The target was an SgcJ/EcaC family oxidoreductase from Alphaproteobacteria.

Target sequence: MLTDRWFQIDTHSARPESSSSSDSSMGSEERAIRAVMASYNDALNSGSTDAALALYAEDGVFMPPYSQSAIGKEAVRRAYDKVFQELKFDVRFTIAELVVMAPDWAFVRTNSAGTTGHASTGRTTAEANQELFIFRKDGDGKWRIARYSFSPTNPPAA

Starting binder sequence: SKKEEVLKELRVELRYAFITAYEDDPKKAVNEMFKIIGNRIEEYGIKVSKKEFEKLKKDYLEYIKEEELEAEEAFEELMKLLEEFLKSQ

The two are predicted to dock like this:
């Protein structure tokens, strides 16, 4: 709330171009995280396991509904392979909330909607989910998905 | 009836997908949902005029823009118009 690092910006510094570095740095972090979210959206819609996996931290965890968590990049790879074998996505994520909680931790809450094609049935269905991403800034300076969980907002098909 | 059944299925399938997509991009949301609607109508074996179905979509798009409907209102209007459309077929 008021205790996050976002409020550690020195409010007494003059507003010269250099004094906005903390705000620019926070804006830069936000822009970087938004770019990762856009890349994730693209990875889903392209059906690319490699593209999705590149966005995960080495110890990342994918927590889809009705499945056990996929822990670590090898398990995450296998999970996305299975997802893309069955589902063809055409969805868009909308960021509802992005909070940089610490210099190297953030969360993003999203809503998504669109359609999915189903290989097993040949049907295309309406898709809607709510998502929570926990991002970590790794040692190479890149933000990656540390934890990702989502829930359908549509009820399951009968 | 098949028409009643498809309407029940569509109300459940479309509600939150429509509302979420509509708040972001109403035109895209409508285009996507009408594709699903057409697919379900066909799957249920219900015959409809393709020309009149496209007109329904066009008229609905104009209506939501003119009335500046919020997502919940737009969804309820969609379902009302779809019911009327199917009864006319």
């Amino acid at each position: 709330m008021l205790t996050d690092r976002w409020f550690q910006i020195d409010t007494h510094s003059a507003r010269p171009e250099s004094s906005s570095s903390s705000d620019s740095s926070m804006g830069s972090e936000e822009r970087a995280i938004r770019a990762v979210m856009a890349s994730y959206n693209d990875a889903l819609n392209s059906g690319s396991t490699d593209a999705a996996l590149a966005l995960y931290a080495e110890d990342g965890v994918f927590m889809p509904p009705y499945s056990q968590s996929a822990i670590g990049k090898e398990a995450v790879r296998r999970a996305y392979d299975k997802v893309f074998q069955e589902l063809k996505f055409d969805v868009r994520f909308t960021i509802a909330e992005l909070v940089v909680m610490a210099p190297d931790w953030a969360f993003v809450r999203t809503n998504s909607a669109g359609t999915t094609g189903h290989a097993s049935t040949g049907r295309t269905t309406a898709e809607a989910n709510q998502e929570l991403f926990i991002f970590r800034k790794d040692g190479d300076g890149k933000w990656r998905i540390a934890r990702y969980s989502f829930s359908p907002t549509n009820p399951p098909a009968a | 009836s098949k028409k009643e059944e498809v309407l029940k299925e569509l109300r459940v399938e479309l509600r939150y997908a429509f509302i979420t997509a509509y708040e972001d991009d109403p035109k895209k949301a409508v285009n996507e949902m009408f594709k699903i609607i057409g697919n379900r109508i066909e799957e249920y074996g219900i015959k409809v005029s393709k020309k009149e179905f496209e007109k329904l979509k066009k008229d609905y798009l104009e209506y939501i823009k003119e009335e500046e409907l919020e997502a919940e209102e737009a969804f309820e209007e969609l379902m009302k118009l779809l019911e009327e459309f199917l009864k006319s077929q």

All structures and binding effects described here were predicted by computation, and none was measured in a laboratory.

## Round 1: E43M

E43M, in helix 2 of the starting binder, was predicted to be deleterious. The glutamate had formed a salt bridge with target R123, which uncharged methionine could not replace. The variant could not be placed reliably on the target, so that explanation was only an inference. The starting design remained the template.

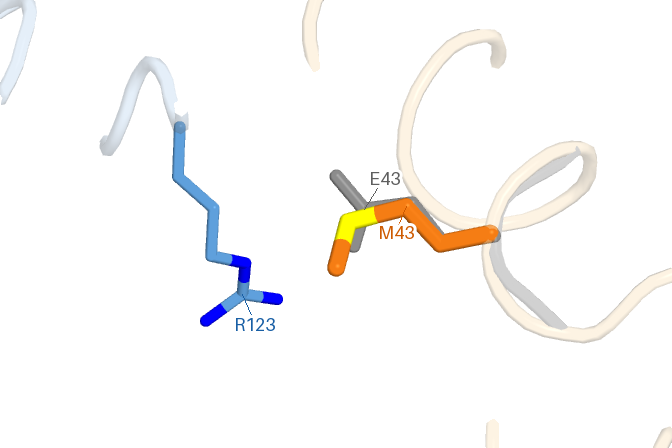
E43M overlaid on the template's pose near target R123, with the old side chain gray, the new one orange and target residues blue. Throughout, dashed lines are the polar contacts of just the one model drawn; a bond that most other predictions lack is treated as absent in the text.

## Round 2: A17I+I36V

Predicted affinity was lower with A17I+I36V. In the template, A17 on helix 1 rested against target A126, and I36 on helix 2 against target T124 and T125. No dependable binding orientation emerged for the variant, leaving crowding at position 17 and lost packing at position 36 as possible causes.

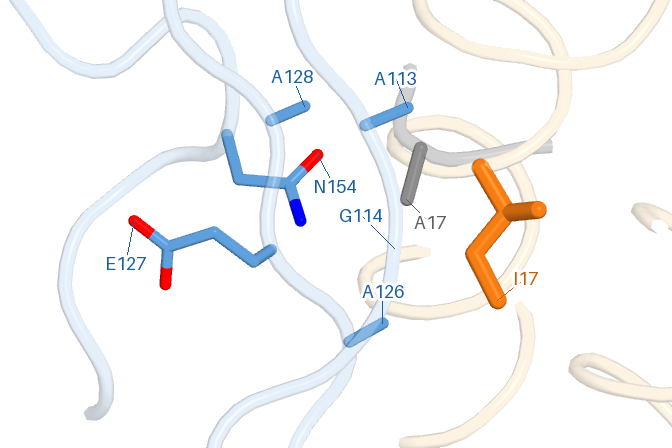
A17I overlaid on the template's pose, with target A113, G114, A126 and N154.

## Round 3: A17Q

A17Q alone made the design less likely to bind, by the model. Besides touching target A126, the alanine had hydrogen-bonded through its backbone to target N154. The variant's placement was uncertain, but such a close approach of helix 1 plausibly left too little room for glutamine.

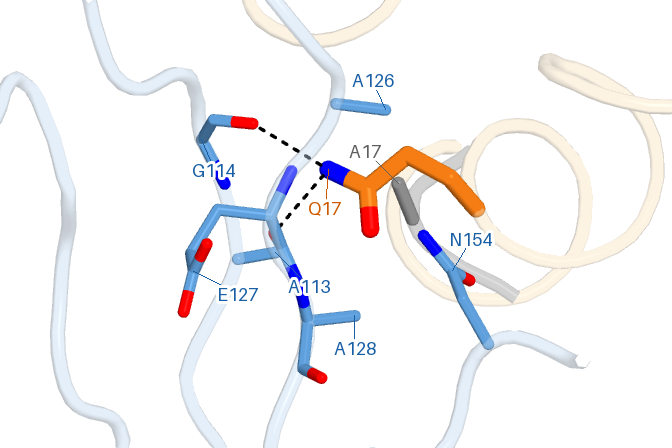
A17Q among target A113, G114, A126, E127, A128 and N154.

## Round 4: D24N+K28F

The modelled interaction got much stronger with D24N+K28F, which became the template. On helix 1, D24 had formed a salt bridge with target R92. Asparagine gave that up but stayed against the arginine, and added hydrogen bonds to the target's F93 backbone and T94. On helix 2, K28 had held a positive charge near the same arginine, whereas phenylalanine spread over target D90, V91, R92 and G114.

Binder E32 also gained a hydrogen bond to target T115, while A17 lost contact with target A126. Relief of repulsion, broader packing and new hydrogen bonds could all have helped, and neither mutation could be credited alone.

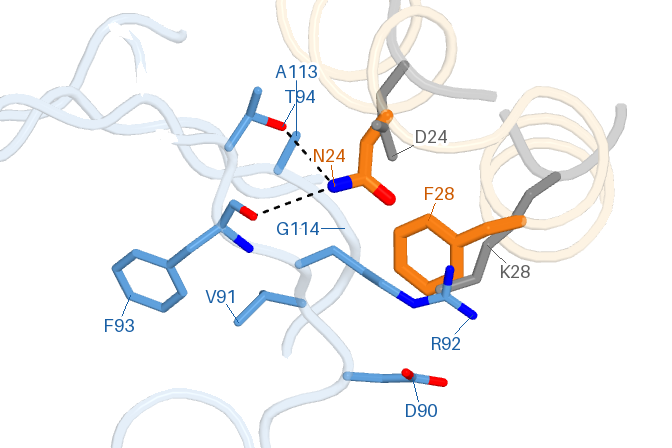
D24N+K28F with target D90 to T94, A113 and G114.

## Round 5: A17F+T20Q

The A17F+T20Q variant was expected to be a much weaker binder than the new template. Both helix 1 positions nevertheless gained contacts. F17 reached target A113, G114 and A126, and Q20 traded some of threonine's packing for hydrogen bonds to target S112, N129 and T153. Elsewhere, binder E13, N24 and F28 lost packing against target A126, R92 and D90, respectively, suggesting that added bulk had disturbed the surrounding fit.

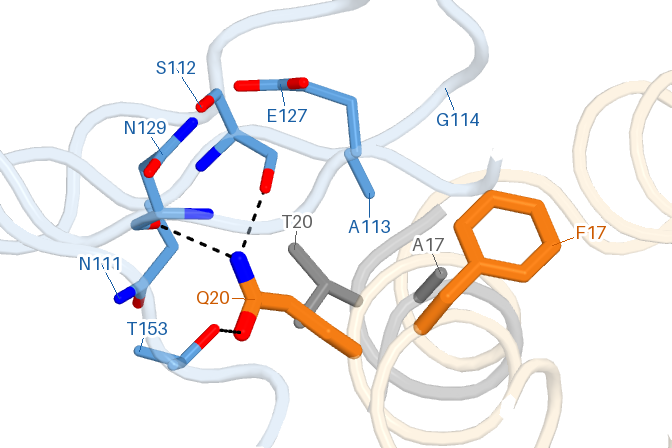
A17F+T20Q with target N111 to G114, E127, N129 and T153.

## Round 6: R40E

R40E, on helix 2, lowered predicted affinity. It replaced a like-charge pairing with target R123 by a salt bridge, but removed the arginine's hydrogen bond to the backbone of target T124. Binder E13 also lost its packing against target A126. The backbone bond may have been worth more than an ion pair, whose benefit water can largely offset.

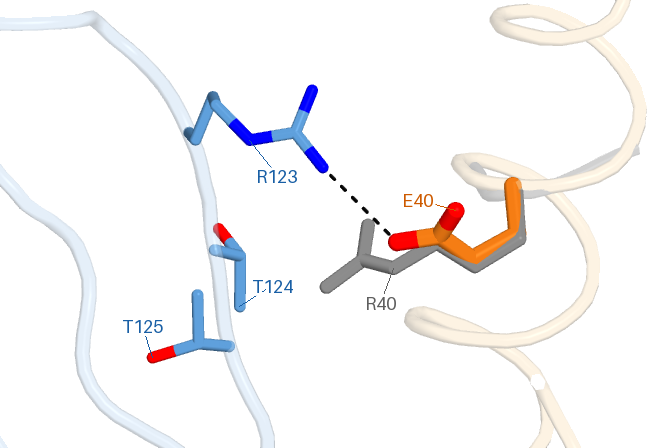
R40E beside target R123, T124 and T125.

## Round 7: F28L+E32A

F28L+E32A, both on helix 2, weakened the modelled interaction. Leucine touched target R92 and A113 but missed D90, V91 and G114, which the aromatic ring had covered. Alanine met target G114, giving up glutamate's hydrogen bond to target T115 along with its like-charge approach to D90. The binder also shifted, and its E13 lost a hydrogen bond to the target's A126 backbone. Reduced coverage at position 28 was a plausible cause, though not an isolated one.

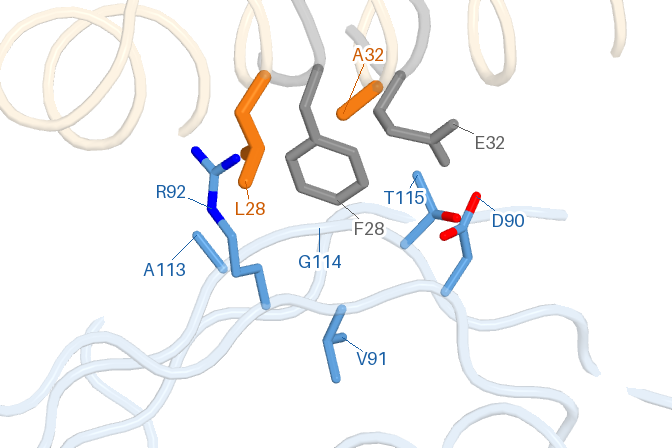
F28L+E32A with target D90 to R92 and A113 to T115.

## Round 8: I36N+N39Y

I36N+N39Y was predicted to be strongly deleterious. On helix 2, I36 had nestled among target T115, T124, T125 and A126, while N39 only grazed T124. The model found no reliable arrangement for the variant. A polar amide probably suited the isoleucine's niche poorly, but the bulky tyrosine might also have interfered.

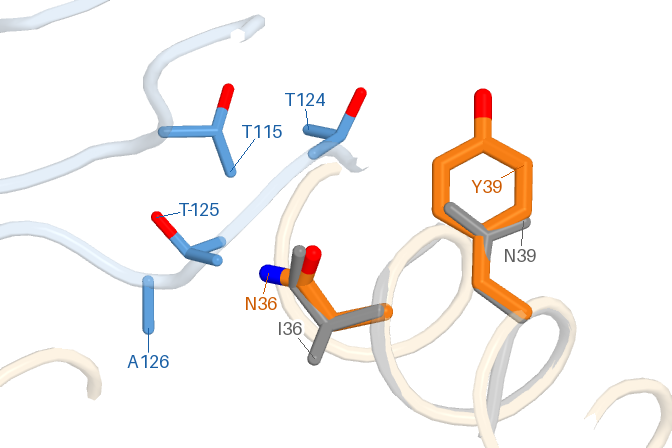
I36N+N39Y overlaid on the template's pose, with target T115 and T124 to A126.

## Round 9: T20Q

On its own, T20Q was predicted to be beneficial, and it joined the template. Threonine had lain against target N111, S112 and A113. The longer glutamine touched target N111 and T153 and hydrogen-bonded to T153 and the backbones of S112 and N129. An amide can both donate and accept hydrogen bonds, which apparently suited this polar patch. The result also pointed to A17F as the damaging mutation in round 5.

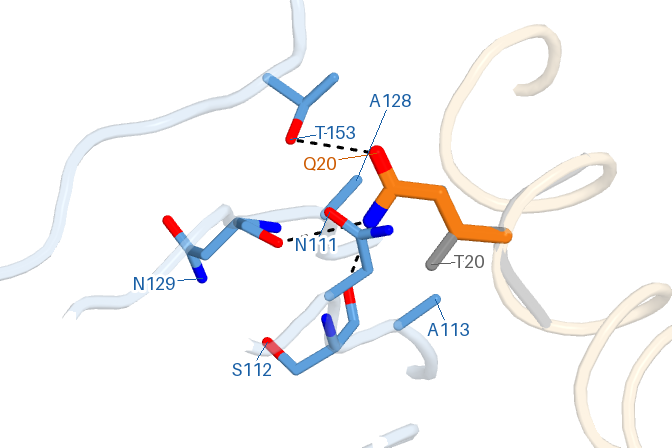
T20Q with the earlier binder overlaid on the new pose, near target N111, S112, N129 and T153.

## Round 10: N24F+K27E

With N24F+K27E, the design was less likely to bind, by the model. Phenylalanine kept contact with target R92 but could not make asparagine's hydrogen bonds to the target's F93 backbone and T94. Position 27, on helix 2, had no persistent target contact before or after, so the lost bonds were the likelier cause.

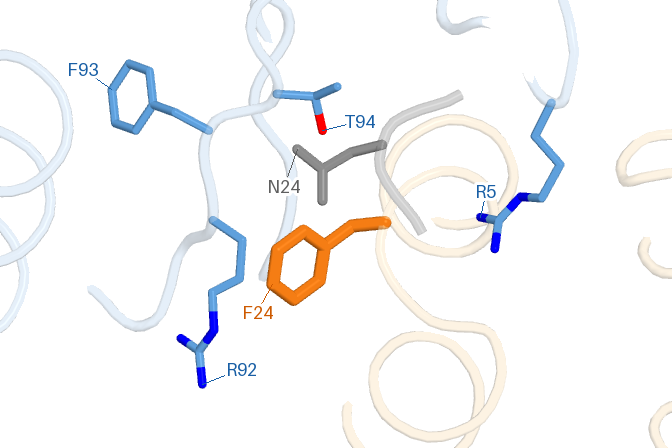
N24F near target R5, R92, F93 and T94.

## Round 11: N24Q+E32L

Predicted affinity fell with N24Q+E32L. Glutamine still hydrogen-bonded to target T94, but its backbone partner changed from F93 to R92. Leucine lay against target G114 and T115 without glutamate's hydrogen bond. Binder F28 moved off target D90, V91 and G114 and onto A113, so either mutation may have acted partly by unsettling that ring.

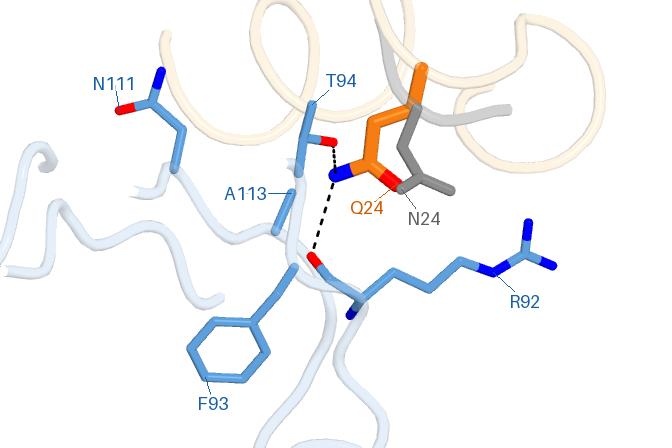
N24Q with target R92 to T94, N111 and A113.

## Round 12: R40H+K65N

R40H+K65N was expected to give a weaker binder. The shorter histidine only brushed target R123 and lost the hydrogen bond to the T124 backbone, and the salt bridge from binder E9 to target R123 disappeared too. Position 65, on helix 3, made no lasting target contact in either form. As in round 6, arginine's reach to the target backbone seemed to matter.

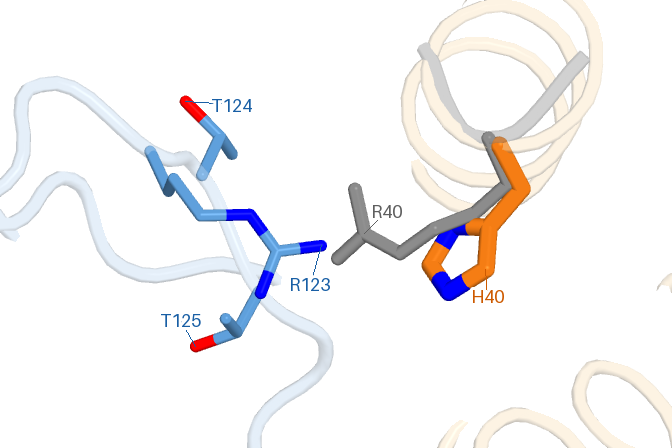
R40H beside target R123, T124 and T125.

## Round 13: K27E

K27E alone was predicted to be neutral and was not carried forward. Neither lysine nor glutamate engaged the target consistently from this position. This supported N24F as the source of the decline in round 10.

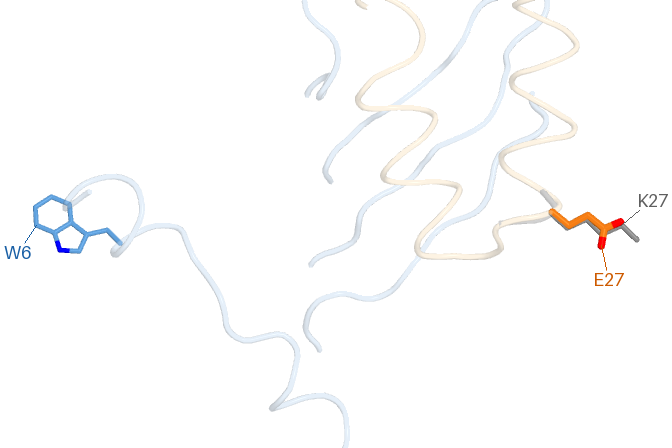
K27E shown with target W6.

## Round 14: E13P

The modelled interaction got much weaker with E13P, in helix 1. Glutamate had leaned on target A126 and hydrogen-bonded to its backbone, whereas proline scarcely reached target A126 and N154. Binder Y16 and Q20 also lost packing against target T153. Proline lacks a backbone amide hydrogen and tends to distort helices, which may have compounded the loss of the bond.

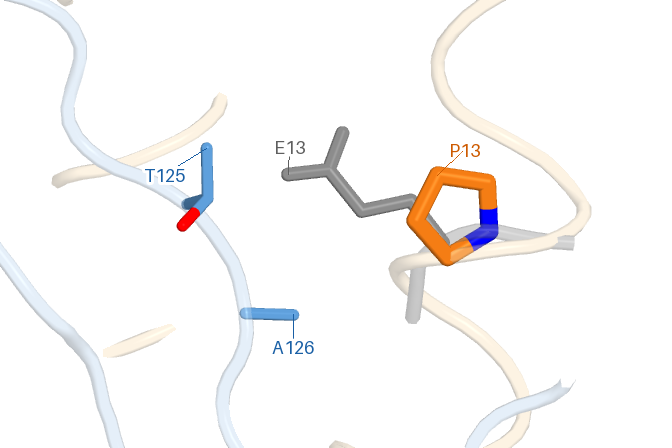
E13P next to target T125 and A126.

## Round 15: Y16N+E32A

Predicted affinity was higher with Y16N+E32A, and both mutations entered the template. On helix 1, tyrosine's packing against target T153 and P155 gave way to a hydrogen bond from asparagine to the T153 backbone. A32 touched target G114 and removed a negative charge near target D90, at the cost of the bond to T115.

Binder N39 gained a hydrogen bond to the target's T124 backbone, while binder M33 and I36 lost contact with target A126 and T124, respectively. E32A had also been part of the unfavorable pair in round 7, so its own contribution remained unresolved.

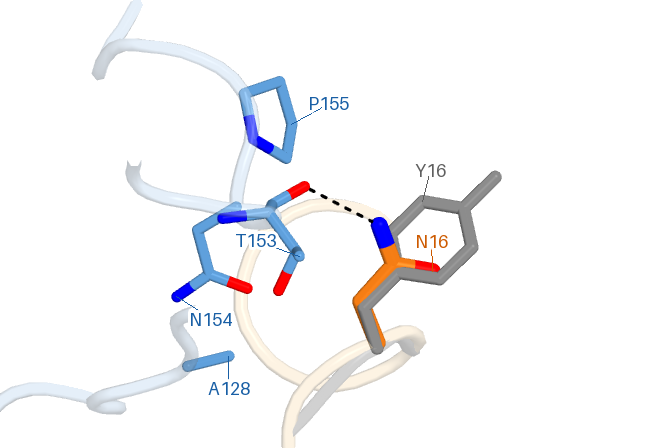
Y16N with target A128, T153, N154 and P155.

## Round 16: A21I+K35L

A21I+K35L was predicted to be deleterious. On helix 1, isoleucine made fuller contact with target A113 than alanine had. On helix 2, leucine only skimmed target T115 and T124, where lysine had rested against T124. Binder N24 lost its packing with target R92 and its bond to the F93 backbone, and A32 parted from target G114. The larger residue at position 21 may have propped the surfaces apart, although K35L could have contributed.

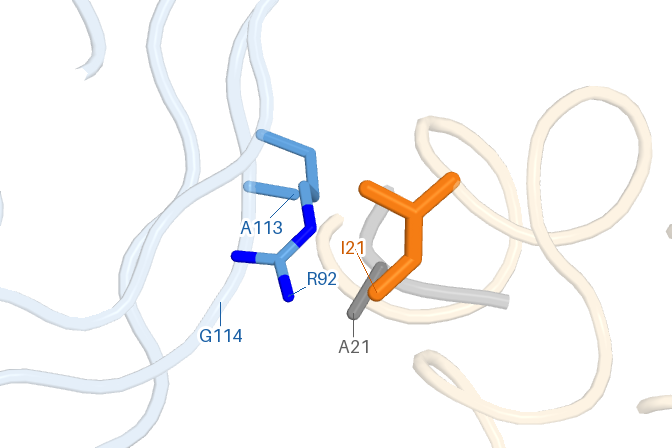
A21I near target R92, A113 and G114.

## Round 17: F28D+M33Y

By the model, F28D+M33Y left the design far less likely to bind. Aspartate exchanged the ring's broad packing for a salt bridge with target R92. Further along helix 2, methionine had hardly reached target G114, whereas tyrosine bonded to its backbone and touched both it and A126. The binder shifted, losing the bond from N24 to target F93 and the contact of I36 with target A126. The new polar contacts apparently could not offset the missing ring and altered fit.

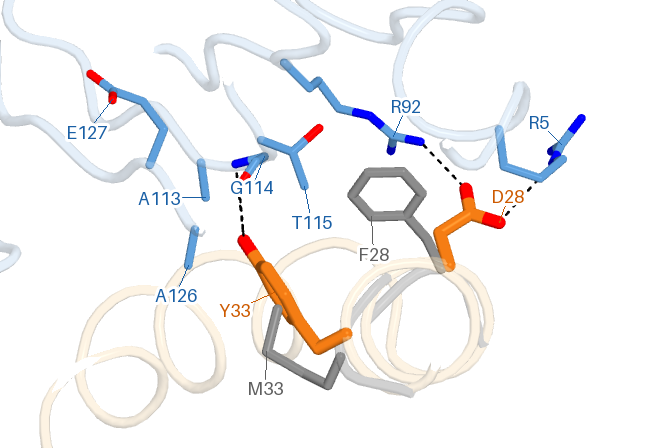
F28D+M33Y with the earlier binder overlaid on the new pose, near target R92, G114 and A126.

## Round 18: D25I

Predicted affinity was much lower with D25I, in the loop between helices 1 and 2. Isoleucine still touched target R92 but lost aspartate's salt bridge to it. Binder N24 lost its packing with R92 and its bond to the target's F93 backbone, and A32 left target G114. The aspartate probably both balanced the arginine's charge and helped position its neighbor.

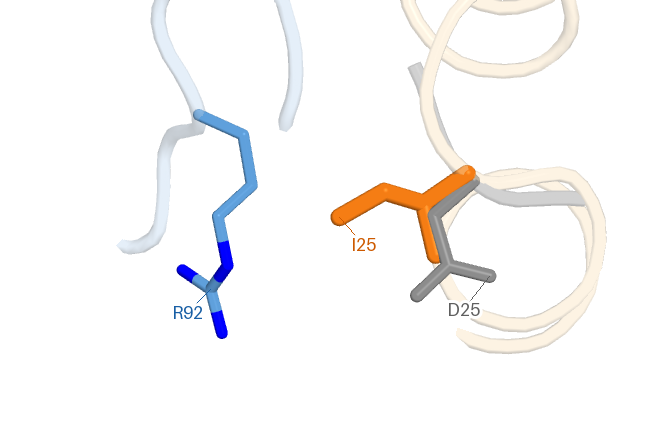
D25I beside target R92.

## The final design and what the predictions favored

The best design overall was the template from round 15, carrying Y16N+T20Q+D24N+K28F+E32A. It was expected to be a much stronger binder than the start, and its interface was modelled with confidence.

Final binder sequence: SKKEEVLKELRVELRNAFIQAYENDPKFAVNAMFKIIGNRIEEYGIKVSKKEFEKLKKDYLEYIKEEELEAEEAFEELMKLLEEFLKSQ

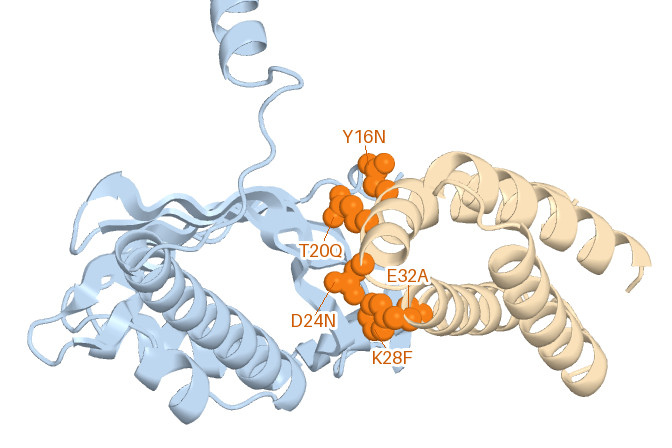
The whole final complex, with the target pale blue, the binder pale orange and side chains that differ from the start as orange spheres.

Against this site, formed mostly of strands, the predictions favored polar side chains able to hydrogen-bond to the target's backbone. On helix 1, binder E13 reached target A126, N16 reached T153, Q20 reached S112 and N129, and N24 reached F93. On helix 2, binder N39 and R40 both reached target T124. Length appeared to matter, with glutamine favored at position 20, the shorter asparagine at 24, and arginine at 40 despite the like charge nearby.

The favored designs also had an aromatic ring at binder position 28, across target D90 to R92 and G114, and a hydrophobic isoleucine at 36, though both preferences were inferred from paired mutations. Acidic residues met the target's arginines, with binder D25 at R92 and binder E9 and E43 at R123.

The predictions disfavored enlarging binder A17, putting proline at 13, and replacing the acids at 25 or 43 with hydrophobic residues. Extra contacts or a new salt bridge did not improve predicted affinity when they came at the expense of the existing backbone hydrogen bonds or the packing of binder F28.